Client: The target is an N-acetylmuramoyl-L-alanine amidase family protein from the Bacillus cereus group: AMQTGWQEIENKRYYFDSDGVMQTGSTSIDEITYNFDNSGALIPTGEARWIKDGSNKYYLKSNGVMQTGWLELEEKTYYFDNNGAMQKEWLQLDGKTHYFDSNGVMQTGLVKVG

The starting nanobody, numbered sequentially along its chain, is: QVQLQESGGGLVQAGGSLRLSCAASGSISSKYNMGWYRQAPGKQRELVAHSYGPYVSRYADSVKGRFTISRDNAKNTVYLQMNSLKPEDTAVYYCNAVSALSPSDDDDYWGQGTQVTVSS

In silico complex, binder last:
């Protein structure tokens, strides 16, 4: 079947355009330029890092993949949506209500908000 | 804290090239995402290019294919290669450093700017 979008194969990440063409070299995807080696594998960034882009914040893992879902760093818990955007304030997840502060850190117990 | 100093600006004819440099007072490797912004008279400061590590970058649509951001961590220097310059690229160009270590909204670090003027 034709592959499109981001794909993970044997712990490496690839990107296929809407025509199913695997990308190599310097490629712009959703306004961000990535670098792929000649085999199509995303070249790792080397170190994980936070990215601030407009009102959204992201976490780029050391393997070059944007974090989605739950993340624990240094005893702080974060949640990222399926697009990689860090979530803030009230969020319903898995039948439970969670609160994340303005830095995206999950709060435990009862939190009084204005 | 990092201090940033831009250089390489000047007057250039349309279609020409310039390379801007931004020297940082400390290590920029893993601690900062580095970028270039510009501000034309009477306009808001806008993103030109930002580097999020050695292999991930973002460019404004207006400069894609013409400008390239790069960095030399050994020299703590970030470059902006500007090719095929147009009069609309005329602006003060600012180097910017943003912490890559946390999601906080702490202040960014900015240089004083370097003027680029593109004549027709």
């Amino acid at each position: 079947a034709m592959q499109t979008g981001w794909q993970e194969i044997e712990n490496k990440r690839y990107y296929f355009d809407s025509d199913g063409v695997m990308q190599t070299g310097s490629t712009s995807i959703d306004e961000i330029t990535y670098n792929f080696d000649n085999s199509g594998a995303l070249i790792p960034t080397g170190e994980a890092r936070w990215i601030k882009d407009g009102s959204n914040k992201y976490y780029l893992k050391s393997n070059g993949v944007m974090q989605t879902g739950w993340l624990e760093l240094e005893e702080k818990t974060y949640y990222f949506d399926n697009n990689g955007a860090m979530q803030k304030e009230w969020l319903q997840l898995d039948g439970k209500t969670h609160y994340f502060d303005s830095n995206g850190v999950m709060q435990t117990g009862l939190v009084k908000v204005g | 804290q990092v201090q940033l100093q831009e250089s390489g600006g000047g007057l250039v004819q349309a279609g020409g090239s310039l390379r801007l440099s931004c020297a940082a007072s400390g290590s920029i490797s893993s601690k900062y995402n580095m970028g270039w912004y510009r501000q034309a008279p009477g306009k808001q400061r806008e993103l030109v290019a930002h580097s999020y590590g050695p292999y991930v970058s973002r460019y404004a649509d207006s400069v894609k294919g013409r400008f390239t951001i790069s960095r030399d961590n050994a020299k703590n220097t970030v470059y902006l290669q500007m090719n095929s310059l147009k009069p609309e690229d005329t602006a003060v160009y600012y180097c910017n450093a943003v912490s890559a270590l946390s999601p906080s909204d702490d202040d960014d670090y900015w240089g004083q700017g370097t003027q680029v003027t593109v004549s027709s």

Consultant: All structures and outcomes here are computed predictions, untested by experiment.

Client: What do S29→Y in the nanobody's CDR1 and L101→V in CDR3 do?

Consultant: Predicted affinity is about the same, so the starting sequence remains the working design. Position 29 hydrogen-bonds to target R49 through its backbone, which tyrosine does as well as serine. Leucine and valine at 101 both only graze target W50.

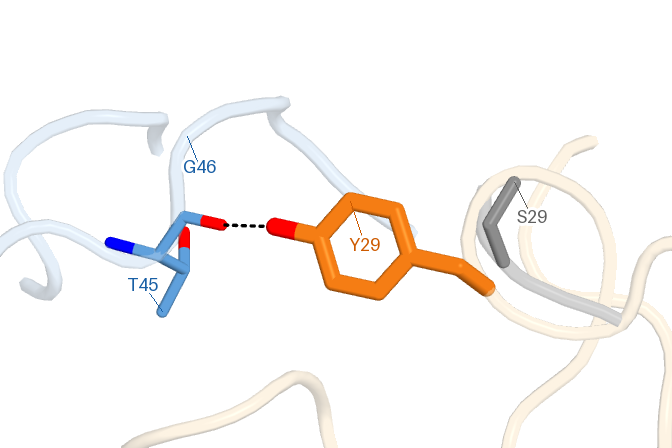
S29→Y near target T45 and G46, with the old side chain gray, the new one orange and target residues blue. Throughout, dashed lines are the polar contacts of just the one model drawn; a bond that most other predictions lack is treated as absent in the text.

Client: What about P103→D with D105→Y, both in CDR3?

Consultant: Computed binding goes down sharply, and both are dropped. Binder P103 normally rests against target W50, M86 and N103, while binder D105 forms a salt bridge with target K57. The variant has no reliable placement, so its contacts are unknown. Putting charge in a largely nonpolar site and removing a salt bridge could each hurt.

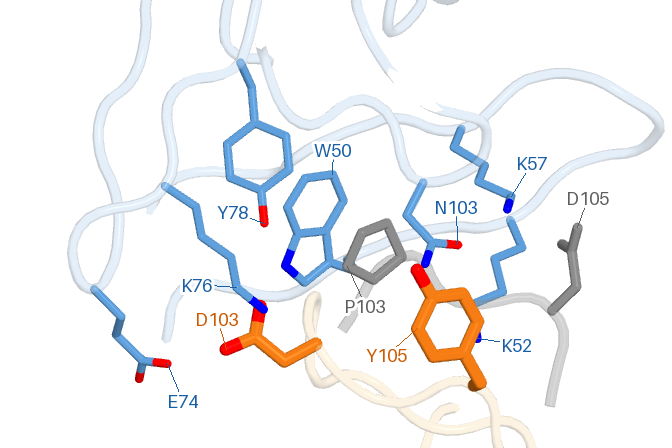
P103→D and D105→Y overlaid on the earlier pose, with target W50, K52, K57 and N103.

Client: And V56→I in CDR2 with L101→E?

Consultant: The pair scores level with the working design and is not kept. Valine packs against target L60, and the larger isoleucine also reaches target Y34 and T45. Glutamate at 101 stays at the fringe of target W50. The extra packing brings no net gain in this combination.

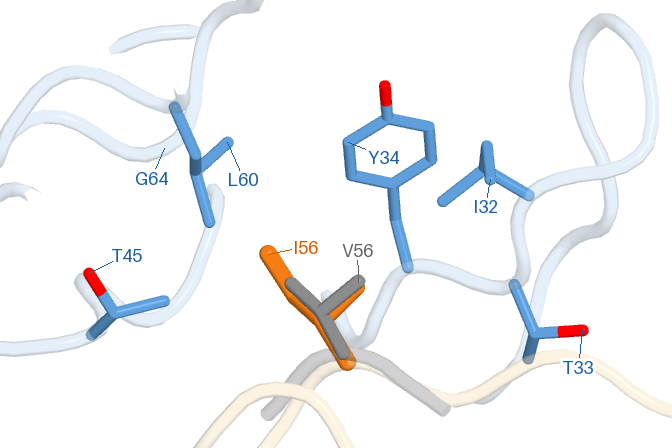
V56→I among target Y34, T45 and L60.

Client: How do S102→Y and P103→W fare in CDR3?

Consultant: They are predicted to bind worse, so neither stays. The original serine and proline make backbone hydrogen bonds to target K52 and K57, respectively. The variant's position is too uncertain to read contacts from, though two adjacent aromatics may be too bulky here.

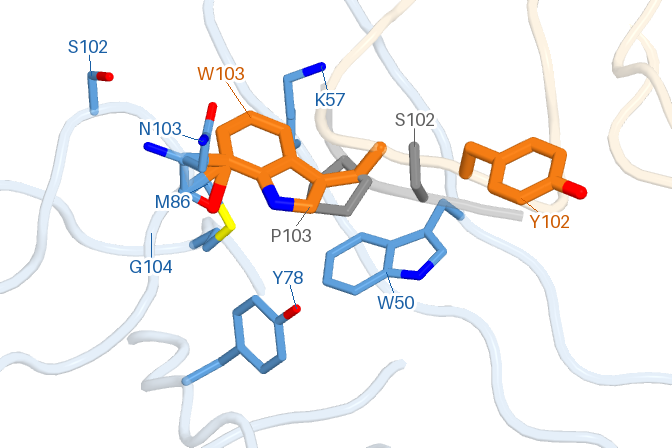
S102→Y and P103→W near target W50, K57, Y78 and M86.

Client: What happens with S57→A and R58→K in CDR2?

Consultant: Predicted affinity is higher, and both enter the working design. Alanine keeps serine's backbone pairing with target T33, which needs no hydroxyl. Lysine keeps arginine's salt bridge to target D53 but shifts its packing from D53 to target I32. Binder V56 gains contact with target T45. In the framework, D61 loses an unfavorable approach to target E31, and K64 loses its salt bridge to that residue. CDR2 may sit better against the target strand, but neither mutation can be credited alone.

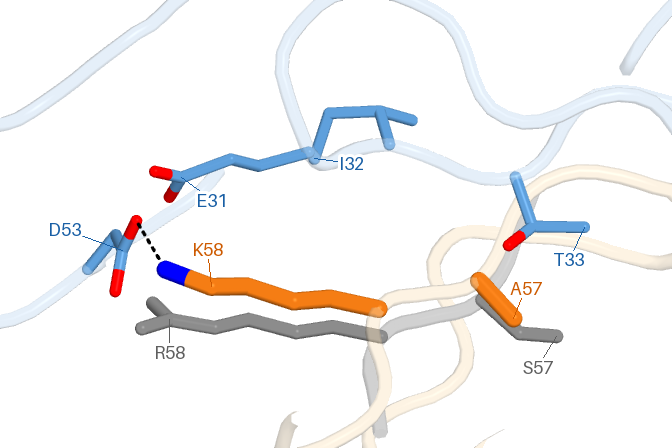
S57→A and R58→K beside target E31, I32, T33 and D53.

Client: What do V56→T in CDR2 and S102→V in CDR3 give?

Consultant: The variant scores below the working design and is set aside. V56 now packs against target Y34, T45 and L60, whereas threonine only brushes them. Binder K58 and Y59 also lose their packing on target I32 and T33. Position 102 stays marginal to target W50. A hydroxyl in a mostly hydrophobic patch is the likelier cause, though it is not isolated.

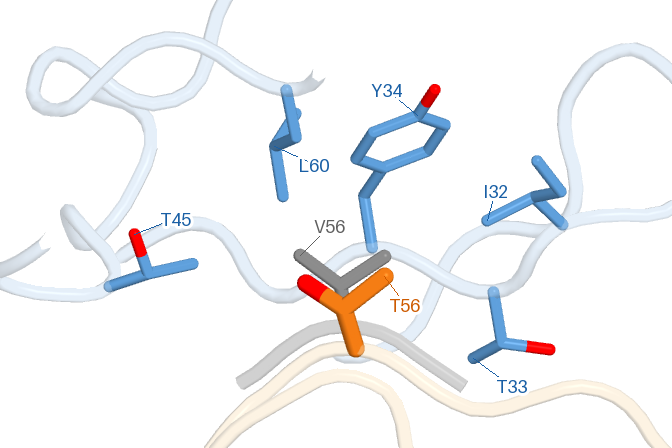
V56→T with target I32, T33, Y34, T45 and L60.

Client: And S102→N by itself?

Consultant: Computed binding hardly moves, so serine stays. In the working design it only skims target W50. Asparagine makes a backbone hydrogen bond to target K52, but binder P54 and V56 lose their packing on target T45, which may offset it.

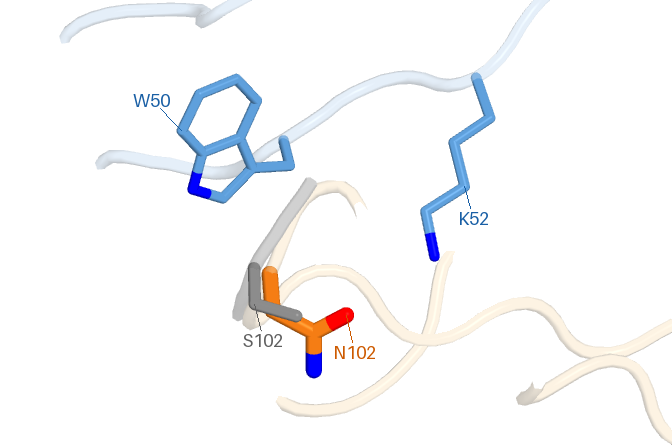
S102→N near target W50 and K52.

Client: What does A57→P do in CDR2?

Consultant: Computed binding goes down, and alanine is retained. Its backbone pairs with target T33, while proline holds no steady contact. Neighboring binder Y55 also loses a hydrogen bond to target N35 and its packing on N35 and I43. Proline has no backbone NH to donate and restricts the chain's shape, which probably disrupts the strand pairing.

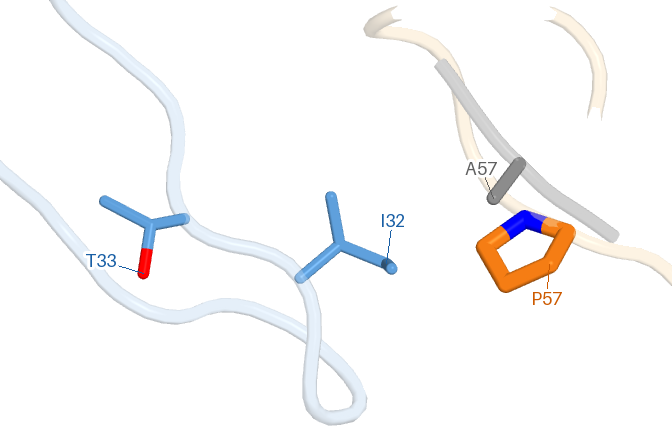
A57→P beside target I32 and T33.

Client: How about Y32→N in CDR1 with G53→M in CDR2?

Consultant: Predicted affinity is essentially unchanged, and neither is adopted. Asparagine loses tyrosine's backbone hydrogen bond to target R49. Glycine scarcely meets the target, whereas methionine packs against its T45, G46, L60 and S62. Binder K31 gains a salt bridge to target E47, but binder A57 loses its pairing with target T33. It looks like a trade of old contacts for new.

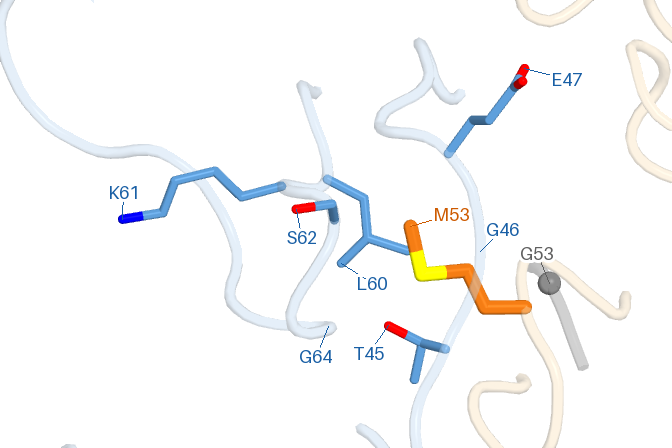
G53→M among target T45, G46, L60 and S62.

Client: What comes of D105→N and D108→G in CDR3?

Consultant: The variant is predicted to bind about as well, leaving the working design as it is. Asparagine turns the salt bridge with target K57 into a hydrogen bond, and position 108 has no stable contact either way. Binder D107 picks up a salt bridge to target K52, perhaps compensating.

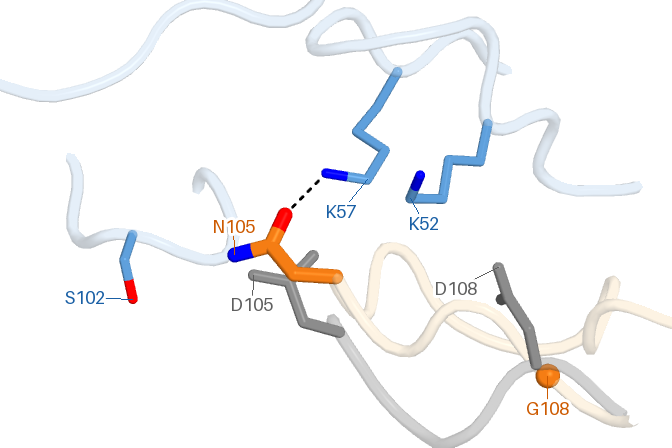
D105→N and D108→G near target K52 and K57.

Client: And P54→A in CDR2 with S102→R in CDR3?

Consultant: There is no clear change in computed binding, and they are not carried forward. Alanine gives up most of proline's packing on target T45. Arginine, like serine, only grazes target W50. Neither side chain appears critical.

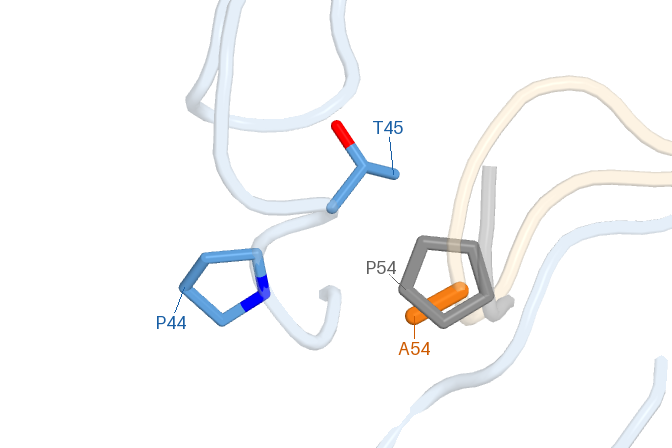
P54→A beside target P44 and T45.

Client: What does Y55→N do in CDR2?

Consultant: It is predicted to bind better and joins the working design. Asparagine preserves tyrosine's backbone pairing with target N35 and its packing on target N35 and I43. Its side chain now hydrogen-bonds to N35, replacing a bond from the backbone, and it also bonds to the backbone of target P44. Binder Y52 and P54 gain packing on target I32 and G46. A compact amide, able to donate and accept hydrogen bonds, seems to suit this polar edge better than a large ring.

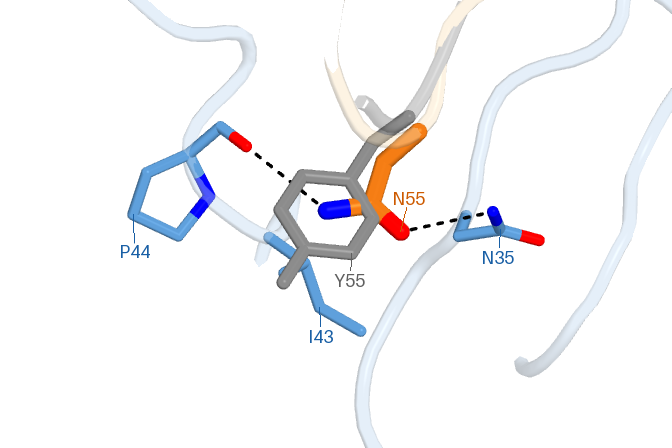
Y55→N with target N35, I43 and P44.

Client: What about Y52→M and G53→Q, also in CDR2?

Consultant: Predicted affinity is much lower, so both are discarded. Methionine keeps tyrosine's packing on target I51 and adds a backbone bond to target R49, but loses target I32. Glutamine makes hydrogen bonds that glycine lacks, to target T45 and the backbone of target E47 and K61. Meanwhile binder N55 loses its side-chain bond to target N35, and binder P54 leaves target G46. The loop may be displaced, but the contacts do not explain so large a fall.

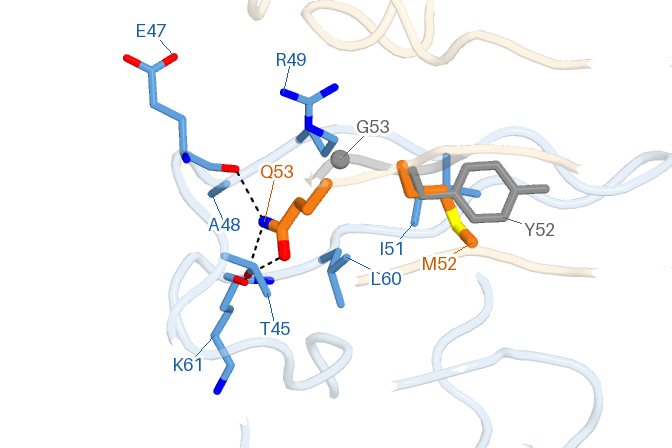
Y52→M and G53→Q among target T45, E47, R49, I51 and K61.

Client: How do Y32→A in CDR1 and P103→V in CDR3 fare?

Consultant: This variant scores far below the working design and is dropped. Alanine loses what is by now a faint contact with target R49, and binder N33 loses its hydrogen bond to R49. Valine keeps proline's contacts with target W50, K57, M86 and N103. Proline's rigidity or tyrosine's support of CDR1 may matter in ways these contacts do not show.

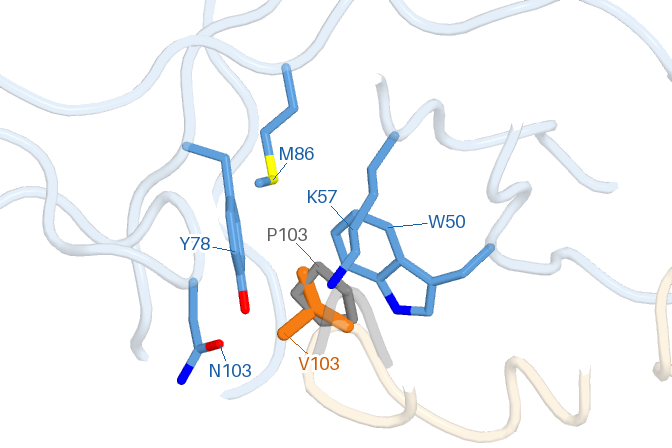
P103→V with target W50, K57, M86 and N103.

Client: And S30→A in CDR1 with Y59→P in CDR2?

Consultant: Computed binding goes down, and neither is kept. Serine's hydrogen bond to target E47 becomes simple packing, and proline largely gives up tyrosine's contact with target T33. Binder N55 also loses its side-chain bond to target N35. Either the missing hydroxyl or a proline near the paired strand could be responsible.

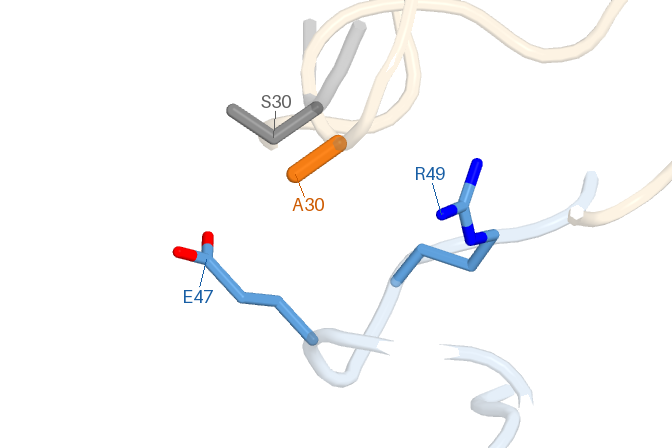
S30→A near target E47 and R49.

Client: What do P103→L and D108→E do in CDR3?

Consultant: The pair is predicted to bind much worse, so the working design stands. Leucine retains proline's packing partners and adds target K52 and K57, but its backbone bond moves from K57 to K52. Binder D105 loses its salt bridge to target K57, and position 108 loses a faint contact with target K52. Leucine may reshape the loop despite touching more of the target.

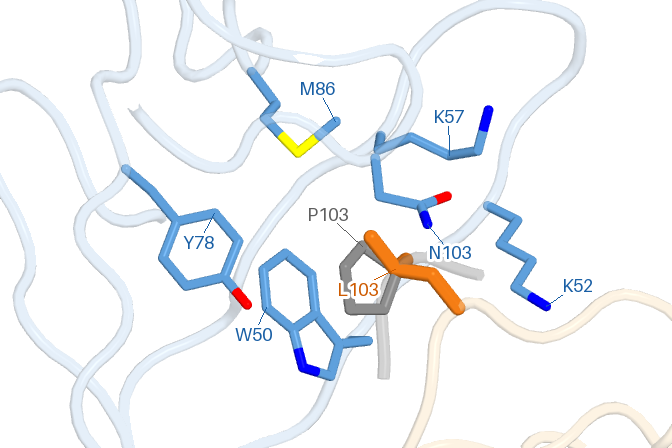
P103→L among target W50, K52, K57, M86 and N103.

Client: What about V56→I in CDR2 with S99→D in CDR3?

Consultant: Computed binding goes up, and both enter the working design. Isoleucine adds target I32 to valine's partners Y34, T45 and L60. Serine at 99 only brushes target W50, whereas aspartate forms a salt bridge and a backbone hydrogen bond with target K52. Binder P103 loses its packing on target M86. The new charge pair is a plausible source of the gain, since V56→I with L101→E made no difference earlier, but neither mutation is tested alone.

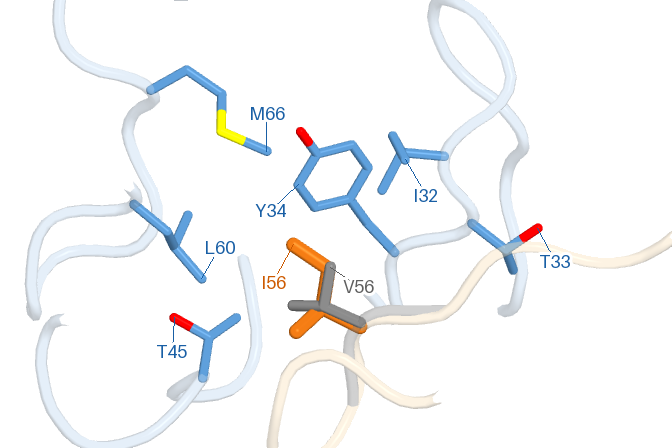
V56→I among target I32, Y34, T45 and L60.

Client: Which design is best overall?

Consultant: The one carrying Y55→N, V56→I, S57→A, R58→K and S99→D. It is predicted to bind far better than the start, with moderate confidence in the modelled interface. Its sequence is: QVQLQESGGGLVQAGGSLRLSCAASGSISSKYNMGWYRQAPGKQRELVAHSYGPNIAKYADSVKGRFTISRDNAKNTVYLQMNSLKPEDTAVYYCNAVDALSPSDDDDYWGQGTQVTVSS

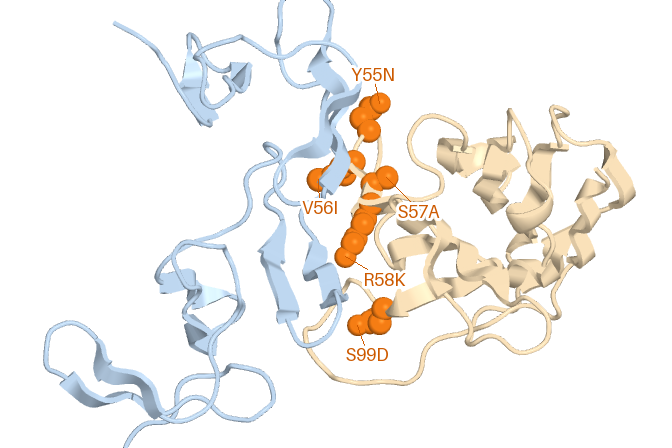
The final complex, with the target pale blue, the binder pale orange and side chains that differ from the start as orange spheres.

Client: So what does this target want from a binder?

Consultant: The predictions favor backbone pairing at two sites: binder 55 and 57 with target N35 and T33, and binder A100 with target W50. In CDR2, they favor a small amide at 55, a branched hydrophobic side chain at 56 facing target I32, Y34, T45 and L60, alanine at 57, and lysine at 58 near target E31 and D53. In CDR3, they favor proline at 103 against target W50, and aspartates at 99 and 105 facing target K52 and K57, though 105 tolerates asparagine. In CDR1, polar S30 and N33 supply hydrogen bonds to target E47 and R49.

They argue against proline at 57 and, from paired mutations only, against threonine at 56, proline at 59, changing Y52 and G53 together, or replacing P103. Positions 29 and 101 look permissive, and 102 accepts asparagine or arginine. Added contacts alone are a poor guide, as several variants gain them with no rise in predicted affinity.